The target is the ribosome association toxin RatA from Salmonella enterica: MPQISRTALVPYSAEQMYQLVNDVQSYPQFLPGCVGSRVLESSPAQMTAAVDVSKAGISKTFTTRNQLTRNQSILMHLVDGPFKKLIGGWKFTPLSPRRAVLSFSLILSLLINSLSWRLVVYSKS

The starting antibody Fv, numbered sequentially along each chain, is: VH: EVQLVESGGGLVKPGGSLRLSCAASGFEIEDSYISWVRQTPEKRLEWVATIRYSSTIGYFPDSVQGRFTISRDNAKNSLYLQMNSLRAEDTAVYYCARGGGSYKDKQSNSWGQGTTVTVSS VL: DIVMTQTPLSLSVTPGQPASISCKSSQSPVFFGFFSYLNWYLQKPGQSPQLLIYLTSKPASGVPDRFSGSGSGTDFTLKISRVEAEDVGVYYCLQKHFLLTTFGGGTKVEIK

Predicted complex (target, then binder):
Amino acid sequence: MPQISRTALVPYSAEQMYQLVNDVQSYPQFLPGCVGSRVLESSPAQMTAAVDVSKAGISKTFTTRNQLTRNQSILMHLVDGPFKKLIGGWKFTPLSPRRAVLSFSLILSLLINSLSWRLVVYSKS
Amino acid sequence: EVQLVESGGGLVKPGGSLRLSCAASGFEIEDSYISWVRQTPEKRLEWVATIRYSSTIGYFPDSVQGRFTISRDNAKNSLYLQMNSLRAEDTAVYYCARGGGSYKDKQSNSWGQGTTVTVSS
Amino acid sequence: DIVMTQTPLSLSVTPGQPASISCKSSQSPVFFGFFSYLNWYLQKPGQSPQLLIYLTSKPASGVPDRFSGSGSGTDFTLKISRVEAEDVGVYYCLQKHFLLTTFGGGTKVEIK
Repeated sequence: MPQISRTALVPYSAEQMYQLVNDVQSYPQFLPGCVGSRVLESSPAQMTAAVDVSKAGISKTFTTRNQLTRNQSILMHLVDGPFKKLIGGWKFTPLSPRRAVLSFSLILSLLINSLSWRLVVYSKS
Repeated sequence: EVQLVESGGGLVKPGGSLRLSCAASGFEIEDSYISWVRQTPEKRLEWVATIRYSSTIGYFPDSVQGRFTISRDNAKNSLYLQMNSLRAEDTAVYYCARGGGSYKDKQSNSWGQGTTVTVSS
Repeated sequence: DIVMTQTPLSLSVTPGQPASISCKSSQSPVFFGFFSYLNWYLQKPGQSPQLLIYLTSKPASGVPDRFSGSGSGTDFTLKISRVEAEDVGVYYCLQKHFLLTTFGGGTKVEIK
């Protein structure tokens, strides 16, 4: 399975970054290629959300169920979308009141009839 | 129609404080990210603060972090920028603006007319 | 700190001629660009800035098709195919990265 892992030092607290990354309803405001989003179910510990991504005129919806640990982590599992399996997550590691390390990990497998999304994932723009 | 109106600017001595207001009308403000941007006498544009209107968590550059805070008054449909420990380099016209770079917000981006803050001895 | 280097600082253009403005970012995109994007603004004399181009290349509502944006990574360009008298003002690029917002220094466009 393809596995993606990235980290970055960010000039925000873990709380600030958790709020931003967990603000799925606002993703069209700050994610390139995100043309829509909606929160389907939400509680302090769980969220189900759908995100509409468009690239090269092709639009697909990803629906994930997220396990939330406030200000610490978001664990994501794909419920519906163009992949056979997607498991991923965010971790928010505080360094100081104004700095954090943001970590992203993703494990995915493609469905054969999802070729257009394989090209989007591998071509990365 | 979207409108943003800034107020509260004025002359203040270094080390002083001011509270700027941004009154909003004509759009669904609760889902909006609202930014404060200032324009210096040299015509440079500088970001000062961003908050999602419904949130209590603001985002600030290092140059103002710890000195500036954002609050709101839902009854007045207004945001406030509290500026403390003002310095000469804070002299600028202060704008509030909606449409912080998203596809949906950017189609109808709105900036207010600005309010002038002068920090001088 | 992110720096947006905008060139040229000024342009003097004969009406009907093309103009091109460049912005370069000191920071490469991280996380596949999920939290990074680039916009262009025009501030006409006596007015507040107004949005021209968002998401690098998408025209804002009401913007004439003579304005186009392009670029990727750290290098971005605004082009005006035929400059008109109403296009006079100062053009700014803006990059957002994790809501961290950085403006270019501006390009003043004047008519010869």

All structures and outcomes described here are computed, and none has been measured.

What happens when VH Y33D and VL F32M/Y37V replace three aromatic residues? VH Tyr33 hydrogen-bonds to target Asp23 and lies against Ser26 and Gln29, VL Phe32 touches target Ile4, Arg6 and Lys124, and VL Tyr37 touches target Phe30 and Pro32. The modelled interface improves, and this design becomes the template. VH Asp33 makes no lasting contact, VL Met32 keeps Ile4 and Lys124, and VL Val37 keeps Phe30. VH Tyr53 now hydrogen-bonds to target Asp23 and Ser26, which may offset the losses, though no single mutation can be credited.

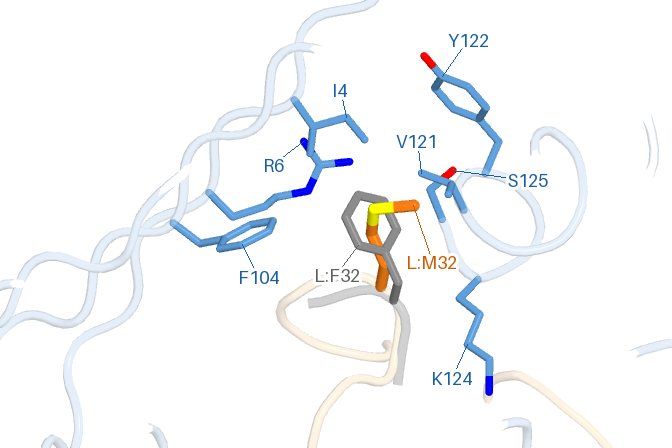
VL F32M is shown near target Ile4, Arg6 and Lys124, with the old side chain gray, the new one orange and the target's residues blue. Each close-up shows one of several predicted models, with close polar atoms joined by dashes; a bond that most other predictions lack is treated as absent in the text.

How does the template take VH R52H with VL F35V? VH Arg52 forms a salt bridge with target Asp23, while VL Phe35 sits among target Val21, Tyr27, Phe30 and Trp90. The pair is predicted to destabilize the complex severely and is dropped. No reliable pose emerges, but a shorter, mostly neutral histidine plausibly loses the salt bridge, and valine fills much less of the hydrophobic patch.

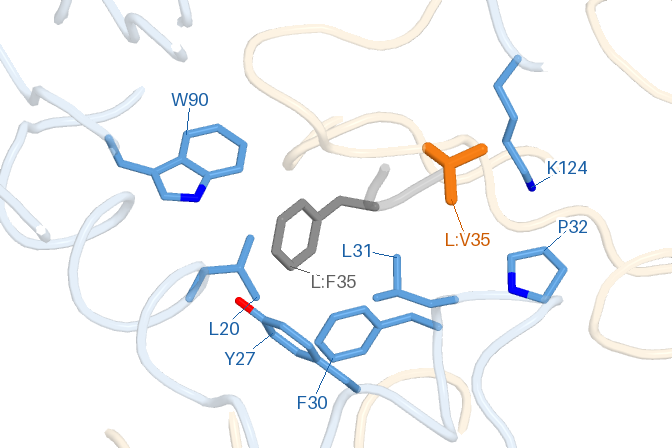
VL F35V is overlaid on the earlier pose, near target Tyr27, Phe30 and Trp90.

What about the conservative pair VL M32L/L99V? Met32 touches target Ile4 and Lys124, and Leu99 rests on target Leu20. The variant underperforms in silico, so the template stays. Leu32 has only a backbone hydrogen bond to target Lys124, and Val99 meets target Tyr12 instead of Leu20. These shorter side chains may not reach their former hydrophobic partners.

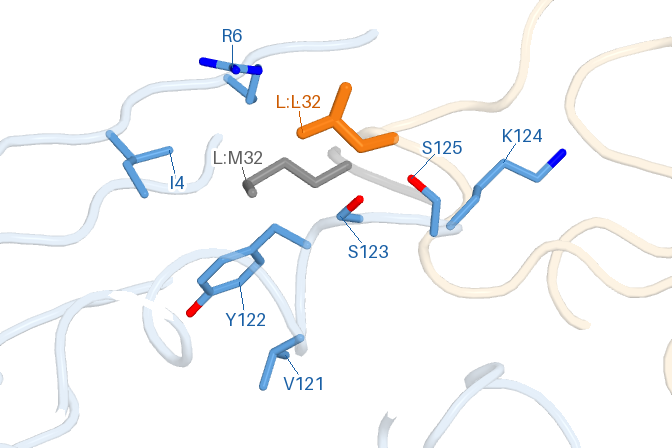
VL M32L is shown near target Ile4 and Lys124.

Where does VH Y53W/Y103A with VL F31W lead? VH Tyr53 bonds to target Asp23 and Ser26, VH Tyr103 lies along target Gln25 and Ser26, and VL Phe31 contacts target Arg6, Thr7, Ala8, Trp90, Leu102 and Phe104. This design is predicted to bind far more weakly and is set aside. VH Trp53 retains the hydrogen bonds, but VH Ala103 loses hold of the target and VL Trp31 misses Phe104. Removing one ring and enlarging a well-fitted one may both contribute.

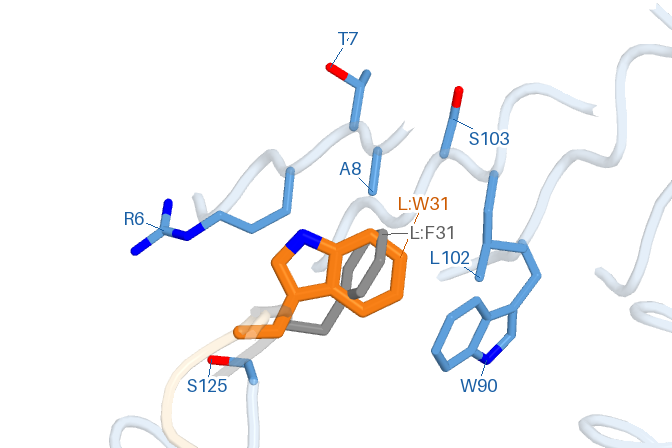
VL F31W is shown beside target Arg6, Ala8, Trp90 and Leu102.

Do the charges in VH Y53R/G100L/Y103D suit this surface? The two tyrosines engage target Asp23, Gln25 and Ser26, while Gly100 only grazes target Gln29. The modelled interface deteriorates, leaving the template unchanged. Arg53 forms a salt bridge with target Asp23 but gives up Ser26, and neither Leu100 nor Asp103 finds a steady partner. The new charge pair apparently cannot repay what the tyrosines supplied.

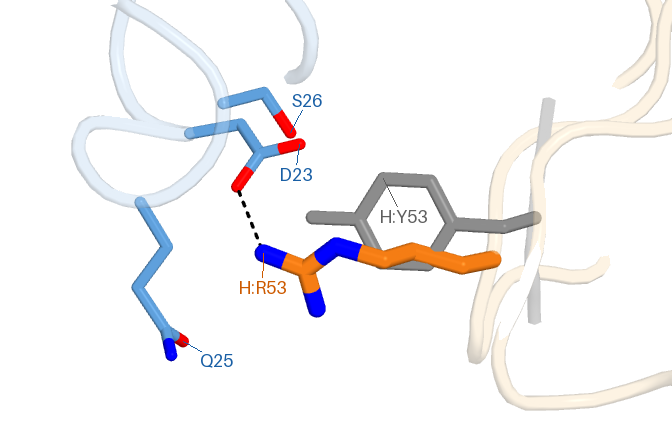
VH Y53R is shown with target Asp23, Gln25 and Ser26.

What follows from VH I57V with VL F35L/L100R? VH Ile57 lies across target Glu15, Gln16 and Gln19, VL Phe35 occupies the hydrophobic patch, and VL Leu100 brushes target Pro11 and Tyr12. The step is expected to hurt badly and is discarded. VH Val57 scarcely reaches Gln16, and VL Leu35 holds only Phe30. VL Arg100 gains a backbone hydrogen bond to Tyr12, but VH Asp62 loses its salt bridge to target Arg99. Thinner packing in both chains is a likely cause.

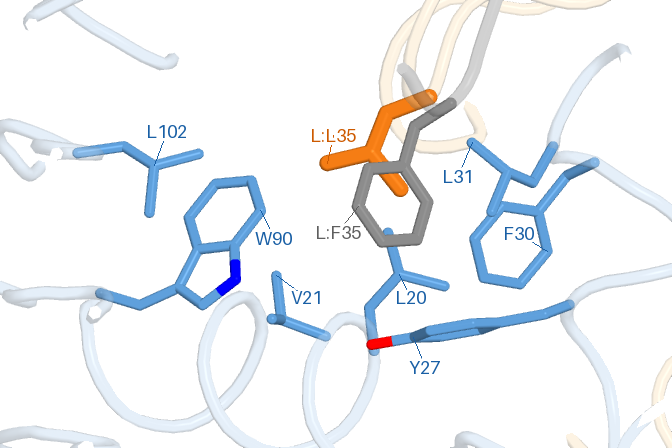
VL F35L is shown among target Val21, Tyr27, Phe30 and Trp90.

How does VL M32F/L99V/L100Q fare? The outgoing residues touch target Ile4 and Lys124, rest on Leu20, and skim Pro11 and Tyr12, respectively. The variant underperforms by a wide margin in silico and is not kept. Phe32 reaches target Ile4, Arg6, Tyr122 and Ser123, and Gln100 hydrogen-bonds to target Tyr12. However, Val99 again leaves Leu20, and VL Phe35 loses target Tyr27, suggesting that the central hydrophobic contacts matter more than these additions.

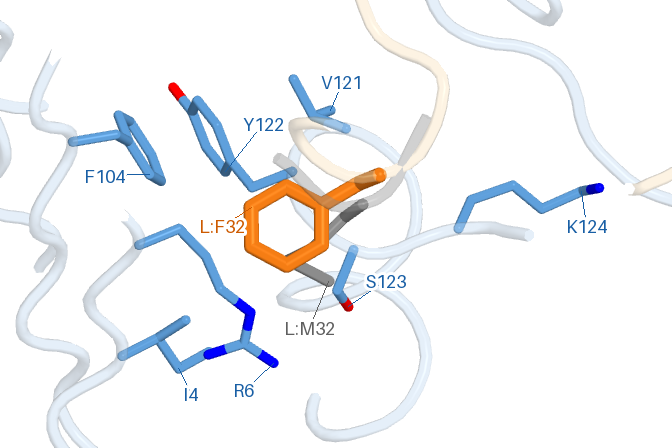
VL M32F is shown near target Ile4, Arg6, Tyr122 and Ser123.

What does the added bulk of VL F31W/G33M/L100F do? Phe31 spans the target's strands around Ala8 and Phe104, Gly33 has no stable contact, and Leu100 sits lightly by target Tyr12. The mutations are predicted to destabilize the complex, so the template stands. The pose shifts: Trp31 now meets target Ala8, Val10 and Pro11, Met33 finds no partner, and Phe100 bonds to Tyr12 through its backbone. VH loses hydrogen bonds to target Gln16 and Ser26, perhaps because the larger residues displace the whole antibody.

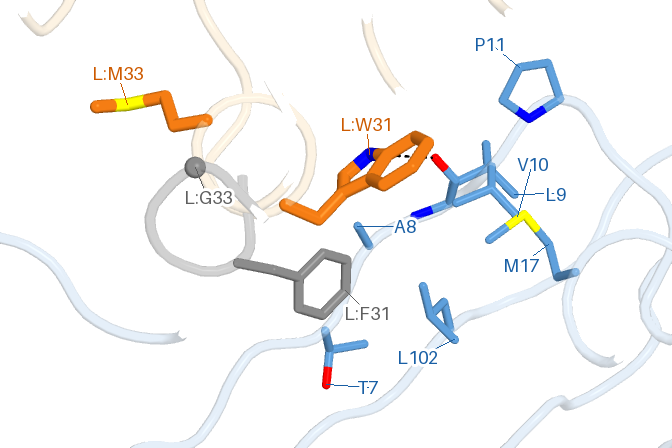
VL F31W/G33M is shown with target Ala8, Val10 and Pro11.

What if VL F35M/F98I exchanges two rings for aliphatic chains? Phe35 lies in the patch around target Tyr27 and Trp90, and Phe98 contacts target Met17, Leu20 and Leu102. Binding is predicted to be weaker, and neither mutation is retained. Met35 merely brushes target Phe30 and Leu31, while Ile98 keeps Met17 and adds a backbone hydrogen bond to target Tyr12. This surface seems to need the breadth of a ring as well as hydrophobicity.

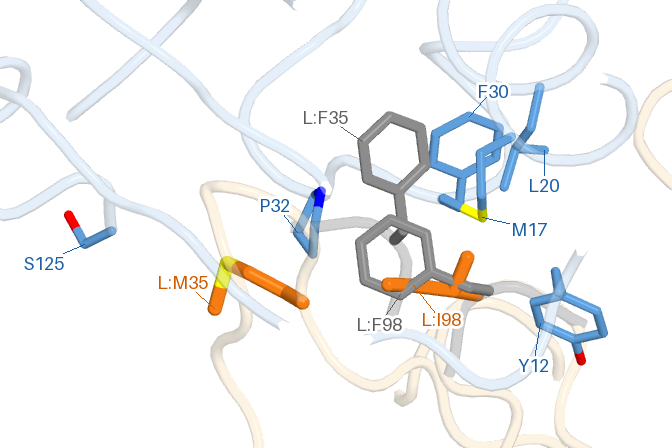
VL F35M/F98I is shown near target Tyr12, Met17 and Phe30, with the old binder overlaid on the new pose.

How does CDR-H3 respond to VH G101L/K106Q? Gly101 lies lightly against target Asp23, Ser26, Gln29 and Phe30, and Lys106 leans on Gln29. The pair is expected to hurt and is left behind. Leu101 has no steady contact, Gln106 bonds to Gln29 through its backbone, and VL Phe35 loses target Tyr27. Glycine may let this loop approach more closely than a bulky residue can.

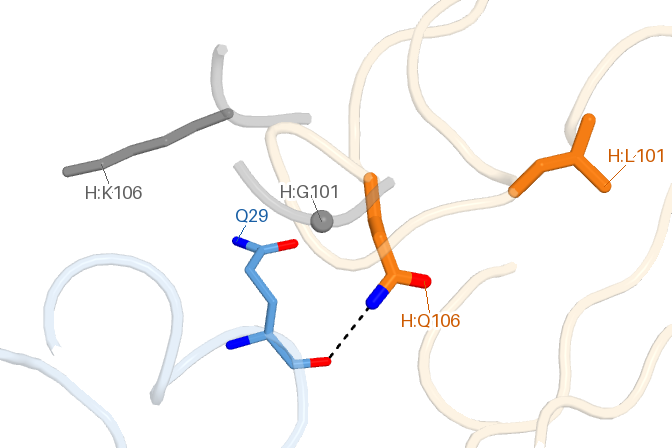
VH G101L/K106Q is shown by target Gln29, with the old binder overlaid on the new pose.

What comes of VH I57M with VL M32F? VH Ile57 covers target Glu15, Gln16 and Gln19, and VL Met32 touches target Ile4 and Lys124. This design outperforms the template in silico and replaces it. VH Met57 keeps the same partners, while the restored VL Phe32 contacts Ile4 and Arg6. Flexible methionine may settle better along the helix, and the ring may suit the arginine, but the contacts do not show which matters.

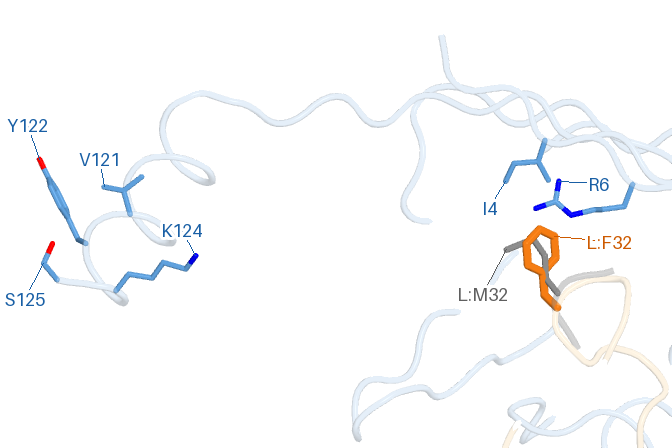
VL M32F is shown beside target Ile4 and Arg6.

How does the new template handle VH D33L/T56N with VL F34D? Neither VH Asp33 nor VH Thr56 has a steady contact, whereas VL Phe34 touches target Leu31 and Trp90. The modelled interface deteriorates, and the variant is dropped. In a shifted pose, VH Leu33 engages target Gln29, VH Asn56 stays free, and VL Asp34 forms a salt bridge with target Lys55. VH Tyr53 and Tyr103 lose hydrogen bonds to target Asp23 and Ser26, respectively, which may outweigh the gains.

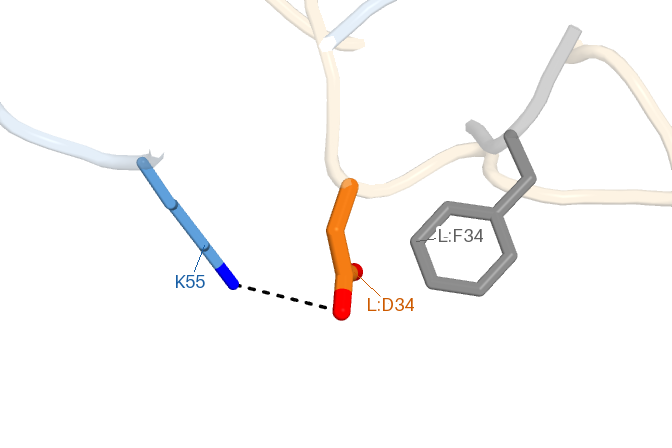
VL F34D is shown with target Lys55, with the old binder overlaid on the new pose.

And what does VH D33L/T56N do alone, replacing the same two uncontacted residues? It is predicted to bind much more weakly than the template, which stays. Leu33 again meets target Gln29, the pose again shifts, and VH Tyr53 loses its bonds to target Asp23 and Ser26. The VH pair thus suffices to cause a loss, and VL F34D appears to have softened it, possibly through its salt bridge.

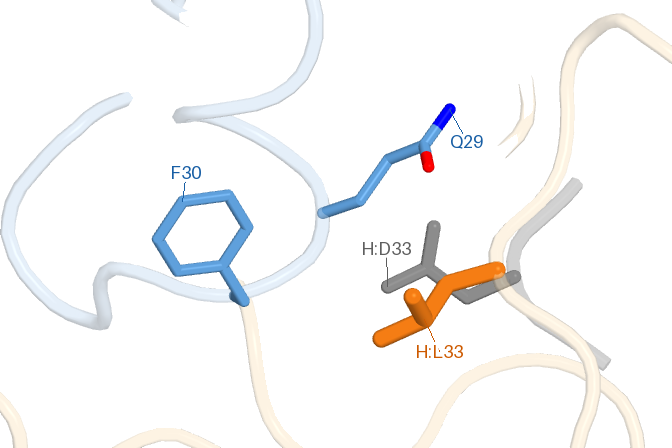
VH D33L is shown near target Gln29 and Phe30, with the old binder overlaid on the new pose.

What is the effect of VH G101V with VL F35V/V37N? VH Gly101 makes a backbone hydrogen bond to target Ser26, VL Phe35 contacts target Leu20, Val21, Tyr27, Phe30 and Trp90, and VL Val37 touches Phe30. The step is expected to hurt greatly and is not adopted. VH Val101 and VL Asn37 only graze target Gln29, and VL Val35 only grazes target Pro32. Emptying the hydrophobic patch and disturbing CDR-H3 probably both count.

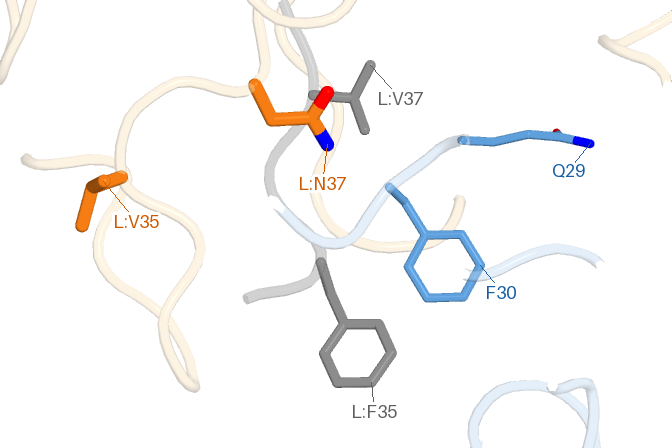
VL F35V/V37N is shown near target Gln29 and Phe30, with the old binder overlaid on the new pose.

The best design carries VH Y33D/I57M and VL Y37V, with VL Phe32 restored. It outperforms the start in silico, with a moderately confident predicted interface: VH: EVQLVESGGGLVKPGGSLRLSCAASGFEIEDSDISWVRQTPEKRLEWVATIRYSSTMGYFPDSVQGRFTISRDNAKNSLYLQMNSLRAEDTAVYYCARGGGSYKDKQSNSWGQGTTVTVSS VL: DIVMTQTPLSLSVTPGQPASISCKSSQSPVFFGFFSVLNWYLQKPGQSPQLLIYLTSKPASGVPDRFSGSGSGTDFTLKISRVEAEDVGVYYCLQKHFLLTTFGGGTKVEIK

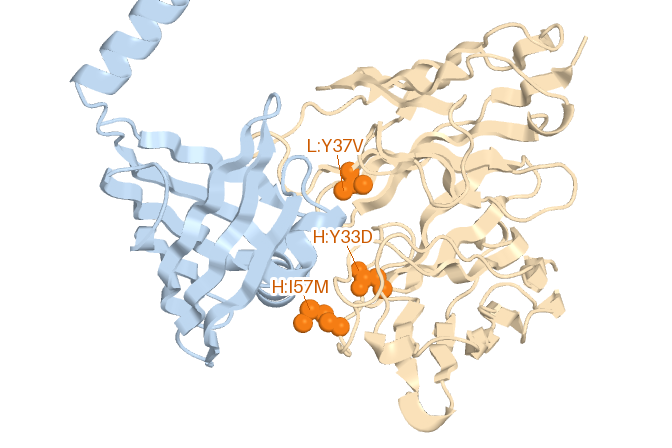
The final complex is shown with the target pale blue, the binder pale orange and the side chains that differ from the start as orange spheres.

For RatA, the predictions favor broad hydrophobic contact from VL: Phe31 and Phe32 on the target's strands, Phe35 among target Tyr27, Phe30 and Trp90, and Phe98 and Leu99 around target Leu20. From VH they favor a positive Arg52 at target Asp23, hydrogen-bonding rings at Tyr53 and Tyr103 by target Gln25 and Ser26, a long nonpolar residue at position 57, and glycine at 101. Since mutations came in groups, these preferences are inferences. The predictions argue against shrinking VL Phe35 or Leu99, enlarging VL Phe31, introducing VH D33L/T56N, and trading established packing for an isolated hydrogen bond or salt bridge.